# Side-chain swaps in a minibinder against holo-[acyl-carrier-protein] synthase

The target was bacterial holo-[acyl-carrier-protein] synthase: MIYGVGTDLIEIRRVERVLARYGERFARRILCEPELARFRRHRQPAAYLAKRFAAKEAFTKALGTGIHAPANWHGVWVHNLRSGKPVLDFSPALRELLEARGIGRSHLSLSDERELASATVVLEFDPGAAA

The starting minibinder was: SEDDLEELRRLFAKVRRHFRVSERVKRAMEEMLADPELVSETMRAIEDGDLDGFSDDQRHAIERAMLFPD

Structure prediction before any mutation:
């Protein structure tokens, strides 16, 4: 059963301008350390950051809280499986919140086309209904 | 200043059109606009990227406003 769905779009050009103006300080506010390490090596850092920004916004829309602790910029991040598939990871505090709300699974889809980055997040209730 | 107030209103309006902000962040935006000292401090923070001294809800408003510097 679906708990919530969220989507977000952002212009990659906006992220380019932000990086030109504020440098890595902005990236650090949005990205967790593993994401930041990859951002620093990425050939298209603005597209990378834009997708992570959109993913975190989409997640908080699906959760229904907006960005605030524990569902803040550093409480959730994107991790890539060996296949390259992006999945969400969560801080311990955020995992506790998700469990308390009965949320068992999350799904993430990321895309970018030309000048837009997009993310969709689906959150599912834990399938453990009362037996 | 009045110029700062008008610009901050414009920036926050752009944020609210682009993002679905929480009620907490909406209240923070309203409080920031109502206090001339916070207006000035917020515009300085947007200019230099230093968000020290702001609450979490205020920081989340500023972080999104930084996406619309034009």
């Amino acid at each position: 059963m679906i708990y919530g769905v969220g989507t977000d779009l952002i212009e990659i050009r906006r992220v380019e301008r932000v990086l030109a103006r504020y440098g890595e300080r902005f990236a650090r506010r949005i990205l967790c350390e593993p994401e930041l390490a990859r951002f620093r090596r990425h050939r298209q850092p603005a597209a990378y950051l834009a997708k992570r920004f959109a993913a975190k916004e989409a997640f908080t829309k699906a959760l229904g809280t907006g960005i605030h602790a524990p569902a803040n910029w550093h409480g959730v991040w994107v991790h890539n499986l060996r296949s390259g598939k992006p999945v969400l990871d969560f801080s311990p505090a955020l995992r506790e919140l998700l469990e308390a709300r009965g949320i068992g699974r999350s799904h993430l889809s990321l895309s970018d086309e030309r000048e837009l980055a997009s993310a969709t997040v689906v959150l599912e209730f834990d399938p453990g209904a009362a037996a | 200043s009045e110029d700062d107030l008008e610009e901050l209103r414009r920036l926050f309006a752009k944020v609210r059109r682009h993002f679905r902000v929480s009620e907490r962040v909406k209240r923070a935006m309203e409080e920031m606009l109502a206090d001339p000292e916070l207006v000035s401090e917020t515009m300085r923070a947007i200019e230099d990227g230093d968000l020290d001294g702001f609450s979490d809800d205020q920081r989340h408003a500023i972080e999104r406003a930084m996406l619309f510097p034009d």

All structures and binding outcomes described here were computed predictions, and none was measured.

## Binder helix 4 and the preceding loop

The first variant, G49M/E63W, had a strongly unfavorable effect on predicted binding. Binder Gly49 had lain in a loop at the edge of target Tyr22 and Arg25, while Glu63 in helix 4 had formed a salt bridge with target Arg29 and a hydrogen bond to target Trp73. With both enlarged, the binder could not be placed reliably. Crowding was plausible, but neither swap could be blamed alone. The starting design remained the incumbent.

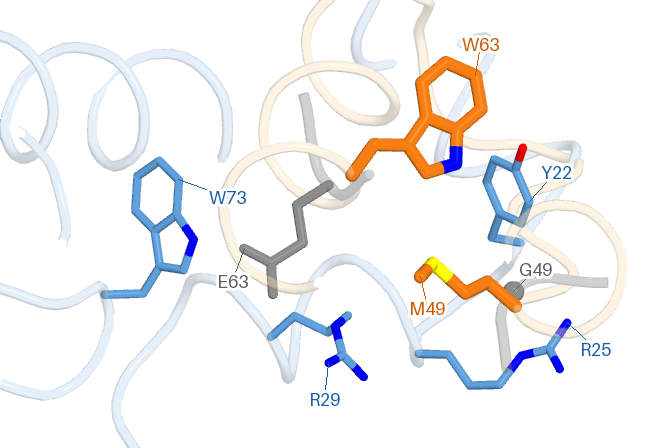
G49M/E63W laid onto the earlier pose, with old side chains in gray, new ones in orange, and target Tyr22, Arg25, Arg29 and Trp73 in blue. Here and below, any dashes link polar atoms that lie close in one sampled model; the text follows the consensus of the predictions, so the two can differ.

For H60N, the computed verdict was neutral. Binder His60 had rested against target Ile67 and hydrogen-bonded to its backbone, whereas the smaller asparagine only grazed it. New contacts between binder Leu67 and target Arg14 may have offset the loss. The swap was not kept.

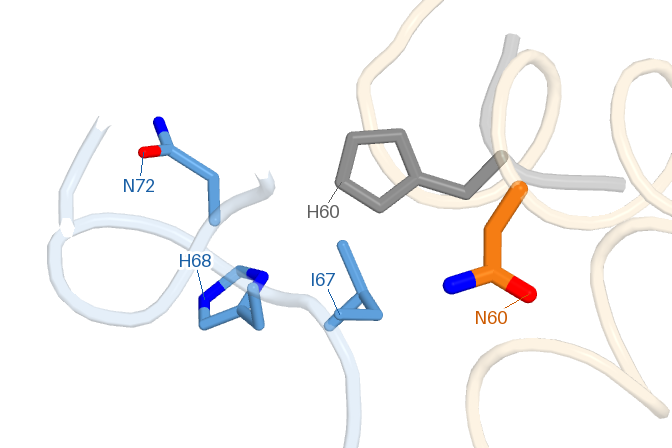
H60N beside target Ile67, His68 and Asn72.

The variant D48N/E63I was predicted to stabilize binding and became the incumbent. Binder residue 48 kept its backbone hydrogen bond to target Arg25. Ile63 traded the glutamate's polar bonds for packing against target Phe26, Arg29, Ile30 and Trp73, a largely hydrophobic patch suited to a branched aliphatic side chain. Binder Asp52 took over the salt bridge with target Arg29. Binder Glu47 and Leu67 also gained backbone hydrogen bonds to target Arg21 and Arg14, respectively, although binder Pro69 lost its contact with the former. The contacts pointed to Ile63, but the two swaps were never separated.

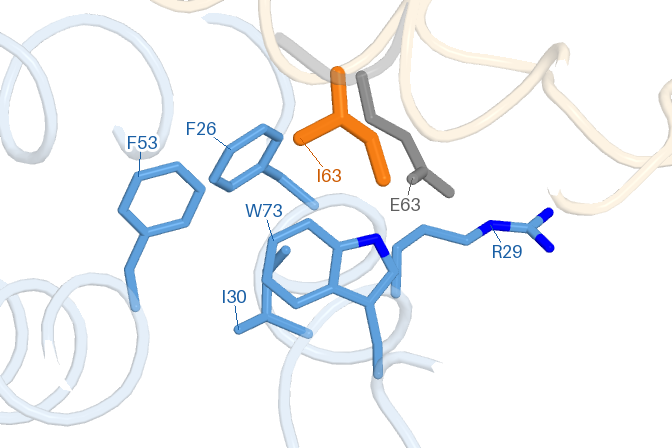
E63I among target Phe26, Arg29, Ile30, Phe53 and Trp73.

Under G49L, predicted affinity fell sharply, and the incumbent stood. Where binder Gly49 had skimmed target Tyr22 and Arg25, leucine left no dependable model of the complex. Glycine fits tight spaces and adopts backbone angles that other residues resist, and this loop may have needed either property.

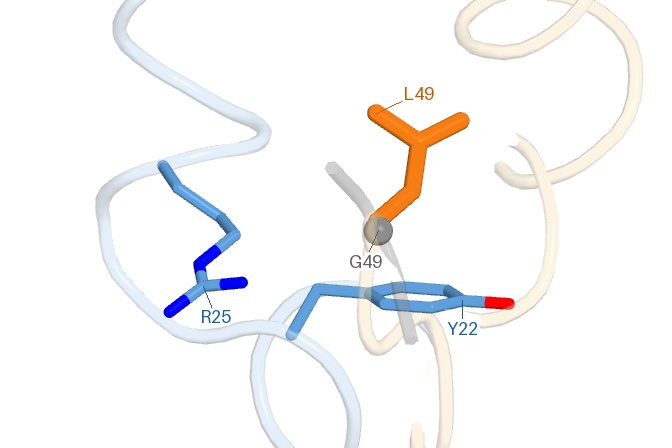
G49L laid onto the earlier pose, near target Tyr22 and Arg25.

Modelled binding after L51Y was worse than that of the incumbent. Binder Leu51 had lain against target Arg29, and with tyrosine the binder's placement became uncertain. The larger, rigid ring perhaps fitted less well along the arginine, and leucine was retained.

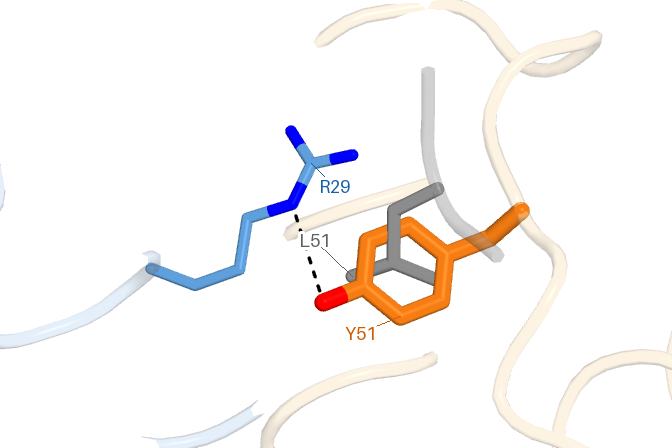
L51Y next to target Arg29.

The predicted effect of G49Q was unfavorable. Unlike glycine, binder Gln49 hydrogen-bonded to the backbone of target Tyr22 and Phe26, packed against target Tyr22 and Arg25, and made a backbone hydrogen bond to target Arg29. Binder Asp56 and His60 gained contacts too. However, binder Phe19, Glu47 and Asp52 lost their respective links to target Glu57, Arg21 and Arg29. Accommodating a side chain here apparently cost more than the new bonds repaid, so glycine stayed.

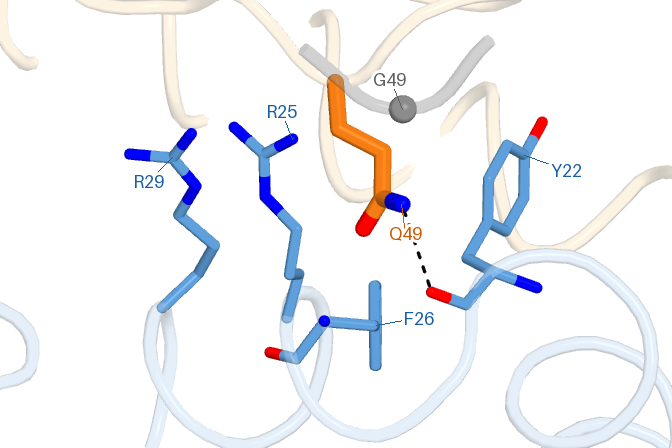
G49Q with target Tyr22, Arg25, Phe26 and Arg29.

## Around target Glu57 and the Ile67 loop

The computed verdict on F19T/D56L was neutral, leaving the incumbent in place. Binder Phe19 had packed against target Phe53 and Glu57, whereas threonine made no lasting contact. Binder Leu56 replaced the aspartate's hydrogen bond to target Asn72 with packing against target Ile67, His68 and Asn72. Either a loss and a gain cancelled, or neither swap mattered much.

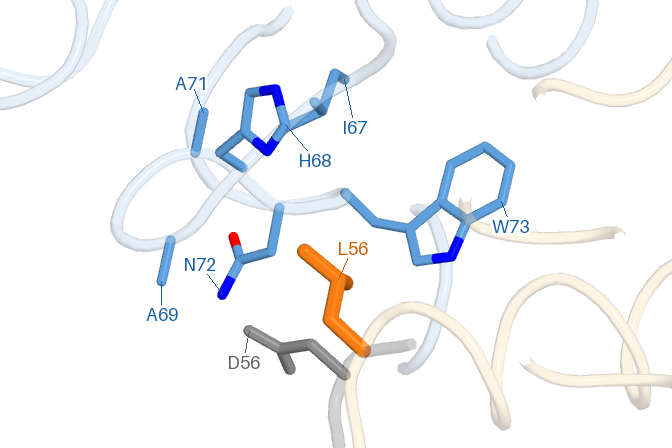
D56L beside the target loop containing Ile67, His68 and Asn72.

F19R was predicted to be strongly stabilizing for binding and was carried forward. In place of the phenylalanine's packing, binder Arg19 formed salt bridges with target Asp8 and Glu57 and a hydrogen bond to the backbone of target Leu9. Binder Leu67 also gained contact with target Val15. A long, positively charged side chain probably suited this acidic site because it could engage carboxylates that neither phenylalanine nor threonine had satisfied.

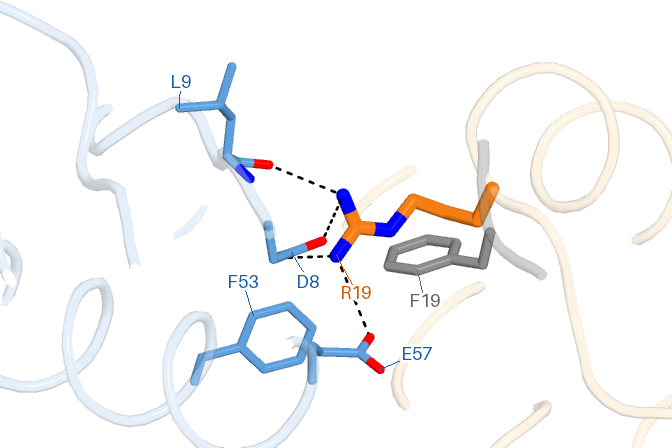
F19R among target Asp8, Leu9, Phe53 and Glu57.

Under H60N, now made in this background, predicted affinity rose, and the variant became the incumbent. By this stage binder His60 was packing against and hydrogen-bonding to target Trp73. Asn60 kept a hydrogen bond there while also touching target Ile67 and bonding to its backbone, so the compact amide appeared to bridge both residues. Since the same swap had earlier been neutral, its value evidently depended on the intervening changes.

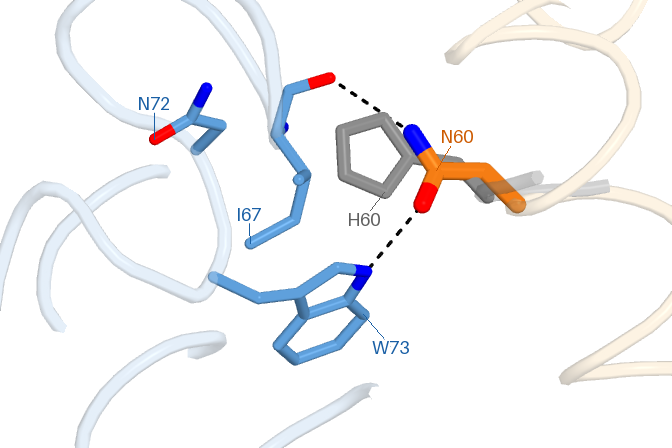
H60N with target Ile67, Asn72 and Trp73.

## Along target Tyr22, Arg25 and Arg29

Predicted binding after I46A was weaker than the incumbent's, and the swap was dropped. Binder residue 46, in helix 3, made the same backbone hydrogen bond to target Tyr22 with either side chain, so the contacts did not explain the result. Isoleucine may have supported the binder's own fold.

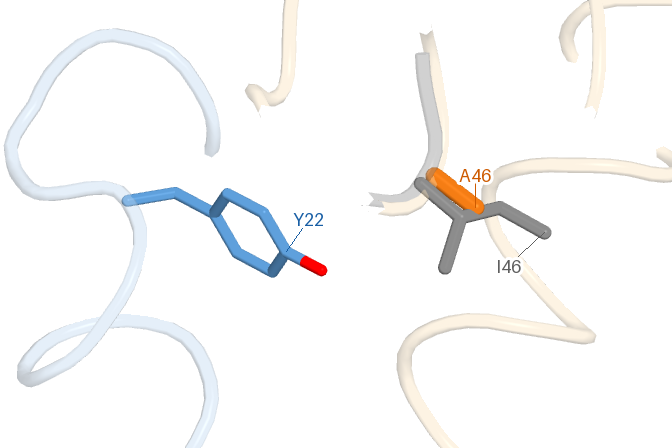
I46A near target Tyr22.

L51D had a markedly unfavorable effect on modelled binding and was rejected. Binder Asp51 exchanged the leucine's packing against target Arg29 for a salt bridge. Elsewhere, binder Arg19 surrendered its bonds with target Asp8, Leu9 and Glu57 to its neighbor Arg20, suggesting a shifted pose. Taken with L51Y, this implied that aliphatic packing served position 51 better than either a ring or a complementary charge.

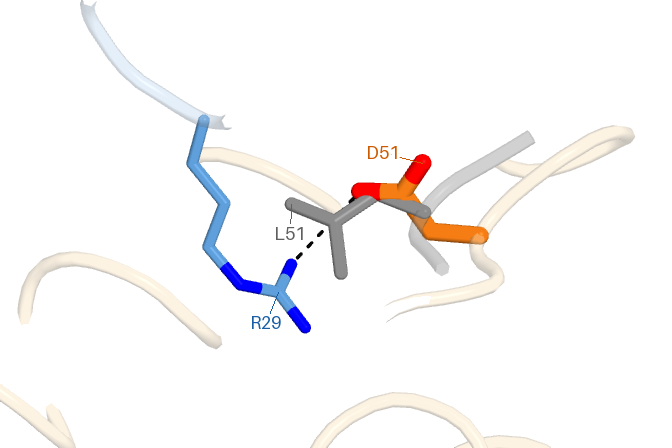
L51D beside target Arg29, with the old binder laid onto the new pose.

For R24K/N48E, the computed verdict was a loss. In helix 2, binder Lys24 preserved the arginine's hydrogen bond and packing with target His68, and binder Glu48 preserved the backbone hydrogen bond to target Arg25. Only the backbone bond from binder Glu47 to target Arg21 disappeared. The cost could not be assigned to either swap, and neither was kept.

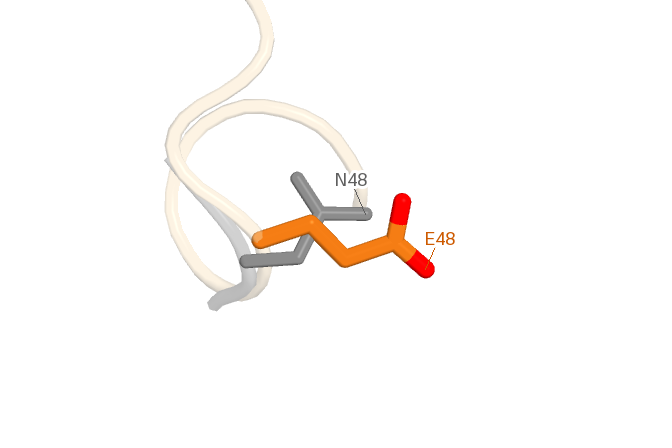
N48E, with no target residue near enough to be drawn.

The variant D52W was predicted to destabilize binding severely. Binder Asp52 had paired with target Arg29 from the loop, whereas tryptophan hardly reached that residue, and binder Phe68 also lost its packing against target Ile10. The aspartate, which was retained, probably mattered because it had supplied the arginine's countercharge since the removal of binder Glu63.

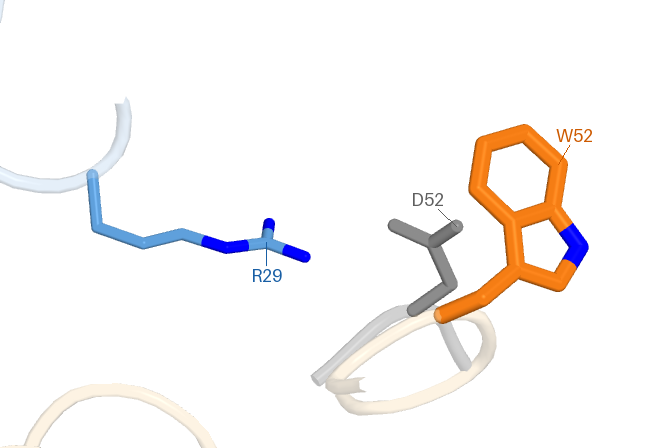
D52W next to target Arg29.

## The binder's C-terminal region and the target helices

Under F68S, expected affinity dropped steeply, and the incumbent held. Binder Phe68, just beyond helix 4, had covered target Ile10 and Arg14, while serine offered only a backbone hydrogen bond to the latter. Binder Arg19 lost its bonds to target Leu9 and Glu57, binder Arg24 lost its hydrogen bond to target His68, and binder Lys14 approached the like charge of target Arg14. New contacts from binder Arg20 to target Thr60 and Lys61 did not compensate. The ring thus seemed to steady the wider interface.

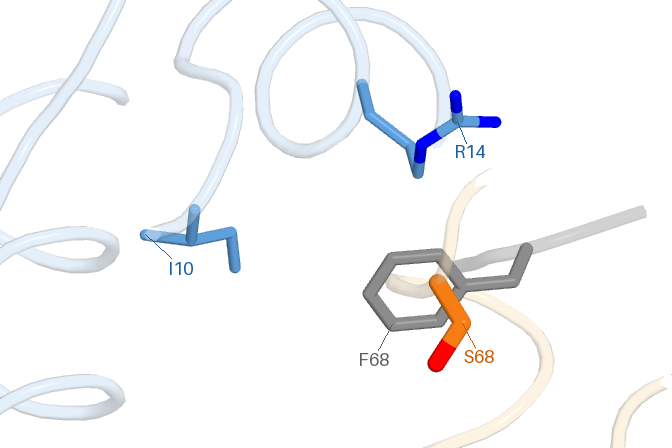
F68S with target Ile10 and Arg14.

Modelled binding after D50Q was on par with that of the incumbent, which was kept. Binder Asp50 had only brushed target Arg25, and glutamine settled against it. The added packing at this loop position apparently counted for little, or was balanced by the loss of a negative charge near the arginine.

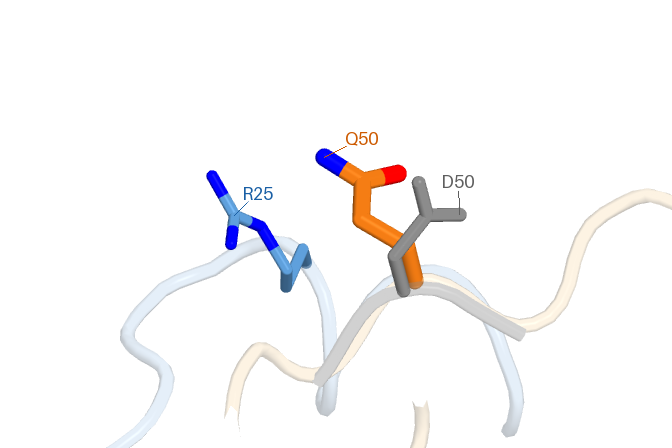
D50Q beside target Arg25.

The effect of M66F on predicted binding was unfavorable. Binder Met66 had packed from helix 4 against target Tyr22 and Phe26, and phenylalanine reached target Val18 as well. Yet binder Glu47 lost its backbone bond to target Arg21, and binder Phe68 parted from target Ile10. Methionine was retained, its flexible chain perhaps filling the site without displacing other contacts.

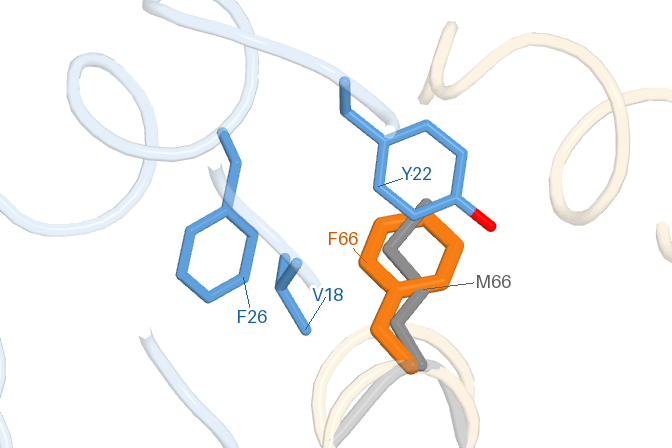
M66F among target Val18, Tyr22 and Phe26.

For G49L, repeated on the current incumbent, the computed verdict was a large loss. The glancing contact of binder Gly49 with target Tyr22 and Arg25 again gave way to a complex that could not be modelled reliably. Gains elsewhere had not made the loop tolerant of leucine, and the swap was discarded.

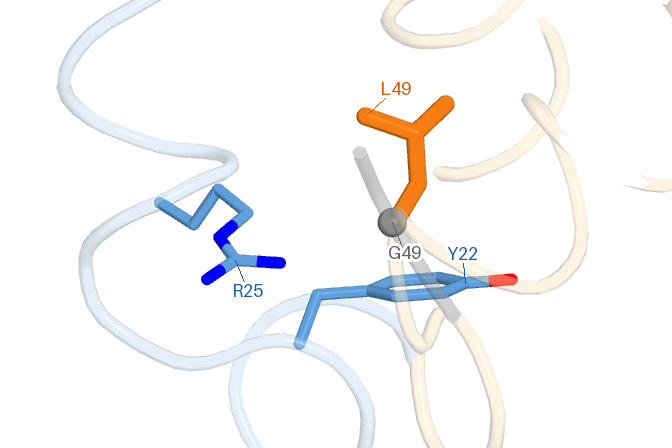
G49L overlaid on the earlier pose, beside target Tyr22 and Arg25.

## What the target wanted from a binder

The best design carried F19R/D48N/H60N/E63I. Its interface was modelled with confidence, and it was predicted to bind far better than the starting design.

Its sequence was: SEDDLEELRRLFAKVRRHRRVSERVKRAMEEMLADPELVSETMRAIENGDLDGFSDDQRNAIIRAMLFPD

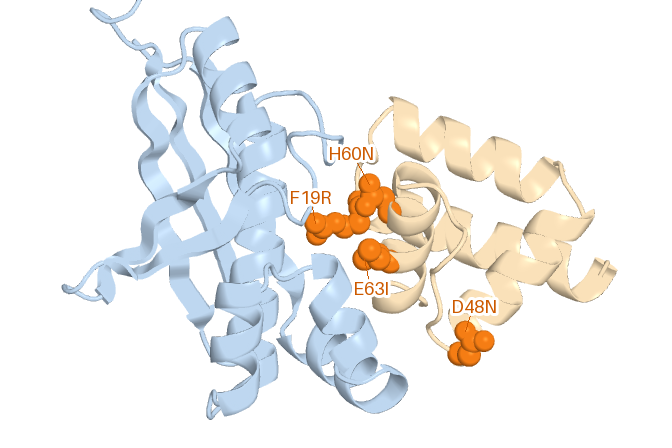
The whole final complex, with the target in pale blue, the binder in pale orange, and side chains that differ from the start as orange spheres.

The predictions favored a hydrophobic center built on binder helix 4 and the adjoining loop. Branched Ile63 met target Phe26, Ile30 and Trp73, flexible Met66 met target Tyr22 and Phe26, and aromatic Phe68 met target Ile10 and Arg14. Binder Leu67, never itself varied, sat among target Ile10, Arg14, Val15, Val18, Phe26 and Phe53.

Around that center, they favored arginine at binder position 19 for target Asp8 and Glu57, and an aliphatic Leu51 with an acidic Asp52 for target Arg29. A small amide at binder position 60 suited target Ile67 and Trp73 once the other retained swaps were present, and isoleucine was preferred to alanine at binder position 46.

The predictions argued against replacing binder Gly49, placing tyrosine or aspartate at 51, introducing bulky rings at 52 or 66, and reducing Phe68 to a small polar residue. They also disfavored several swaps that added local contacts while disturbing established ones elsewhere in the interface.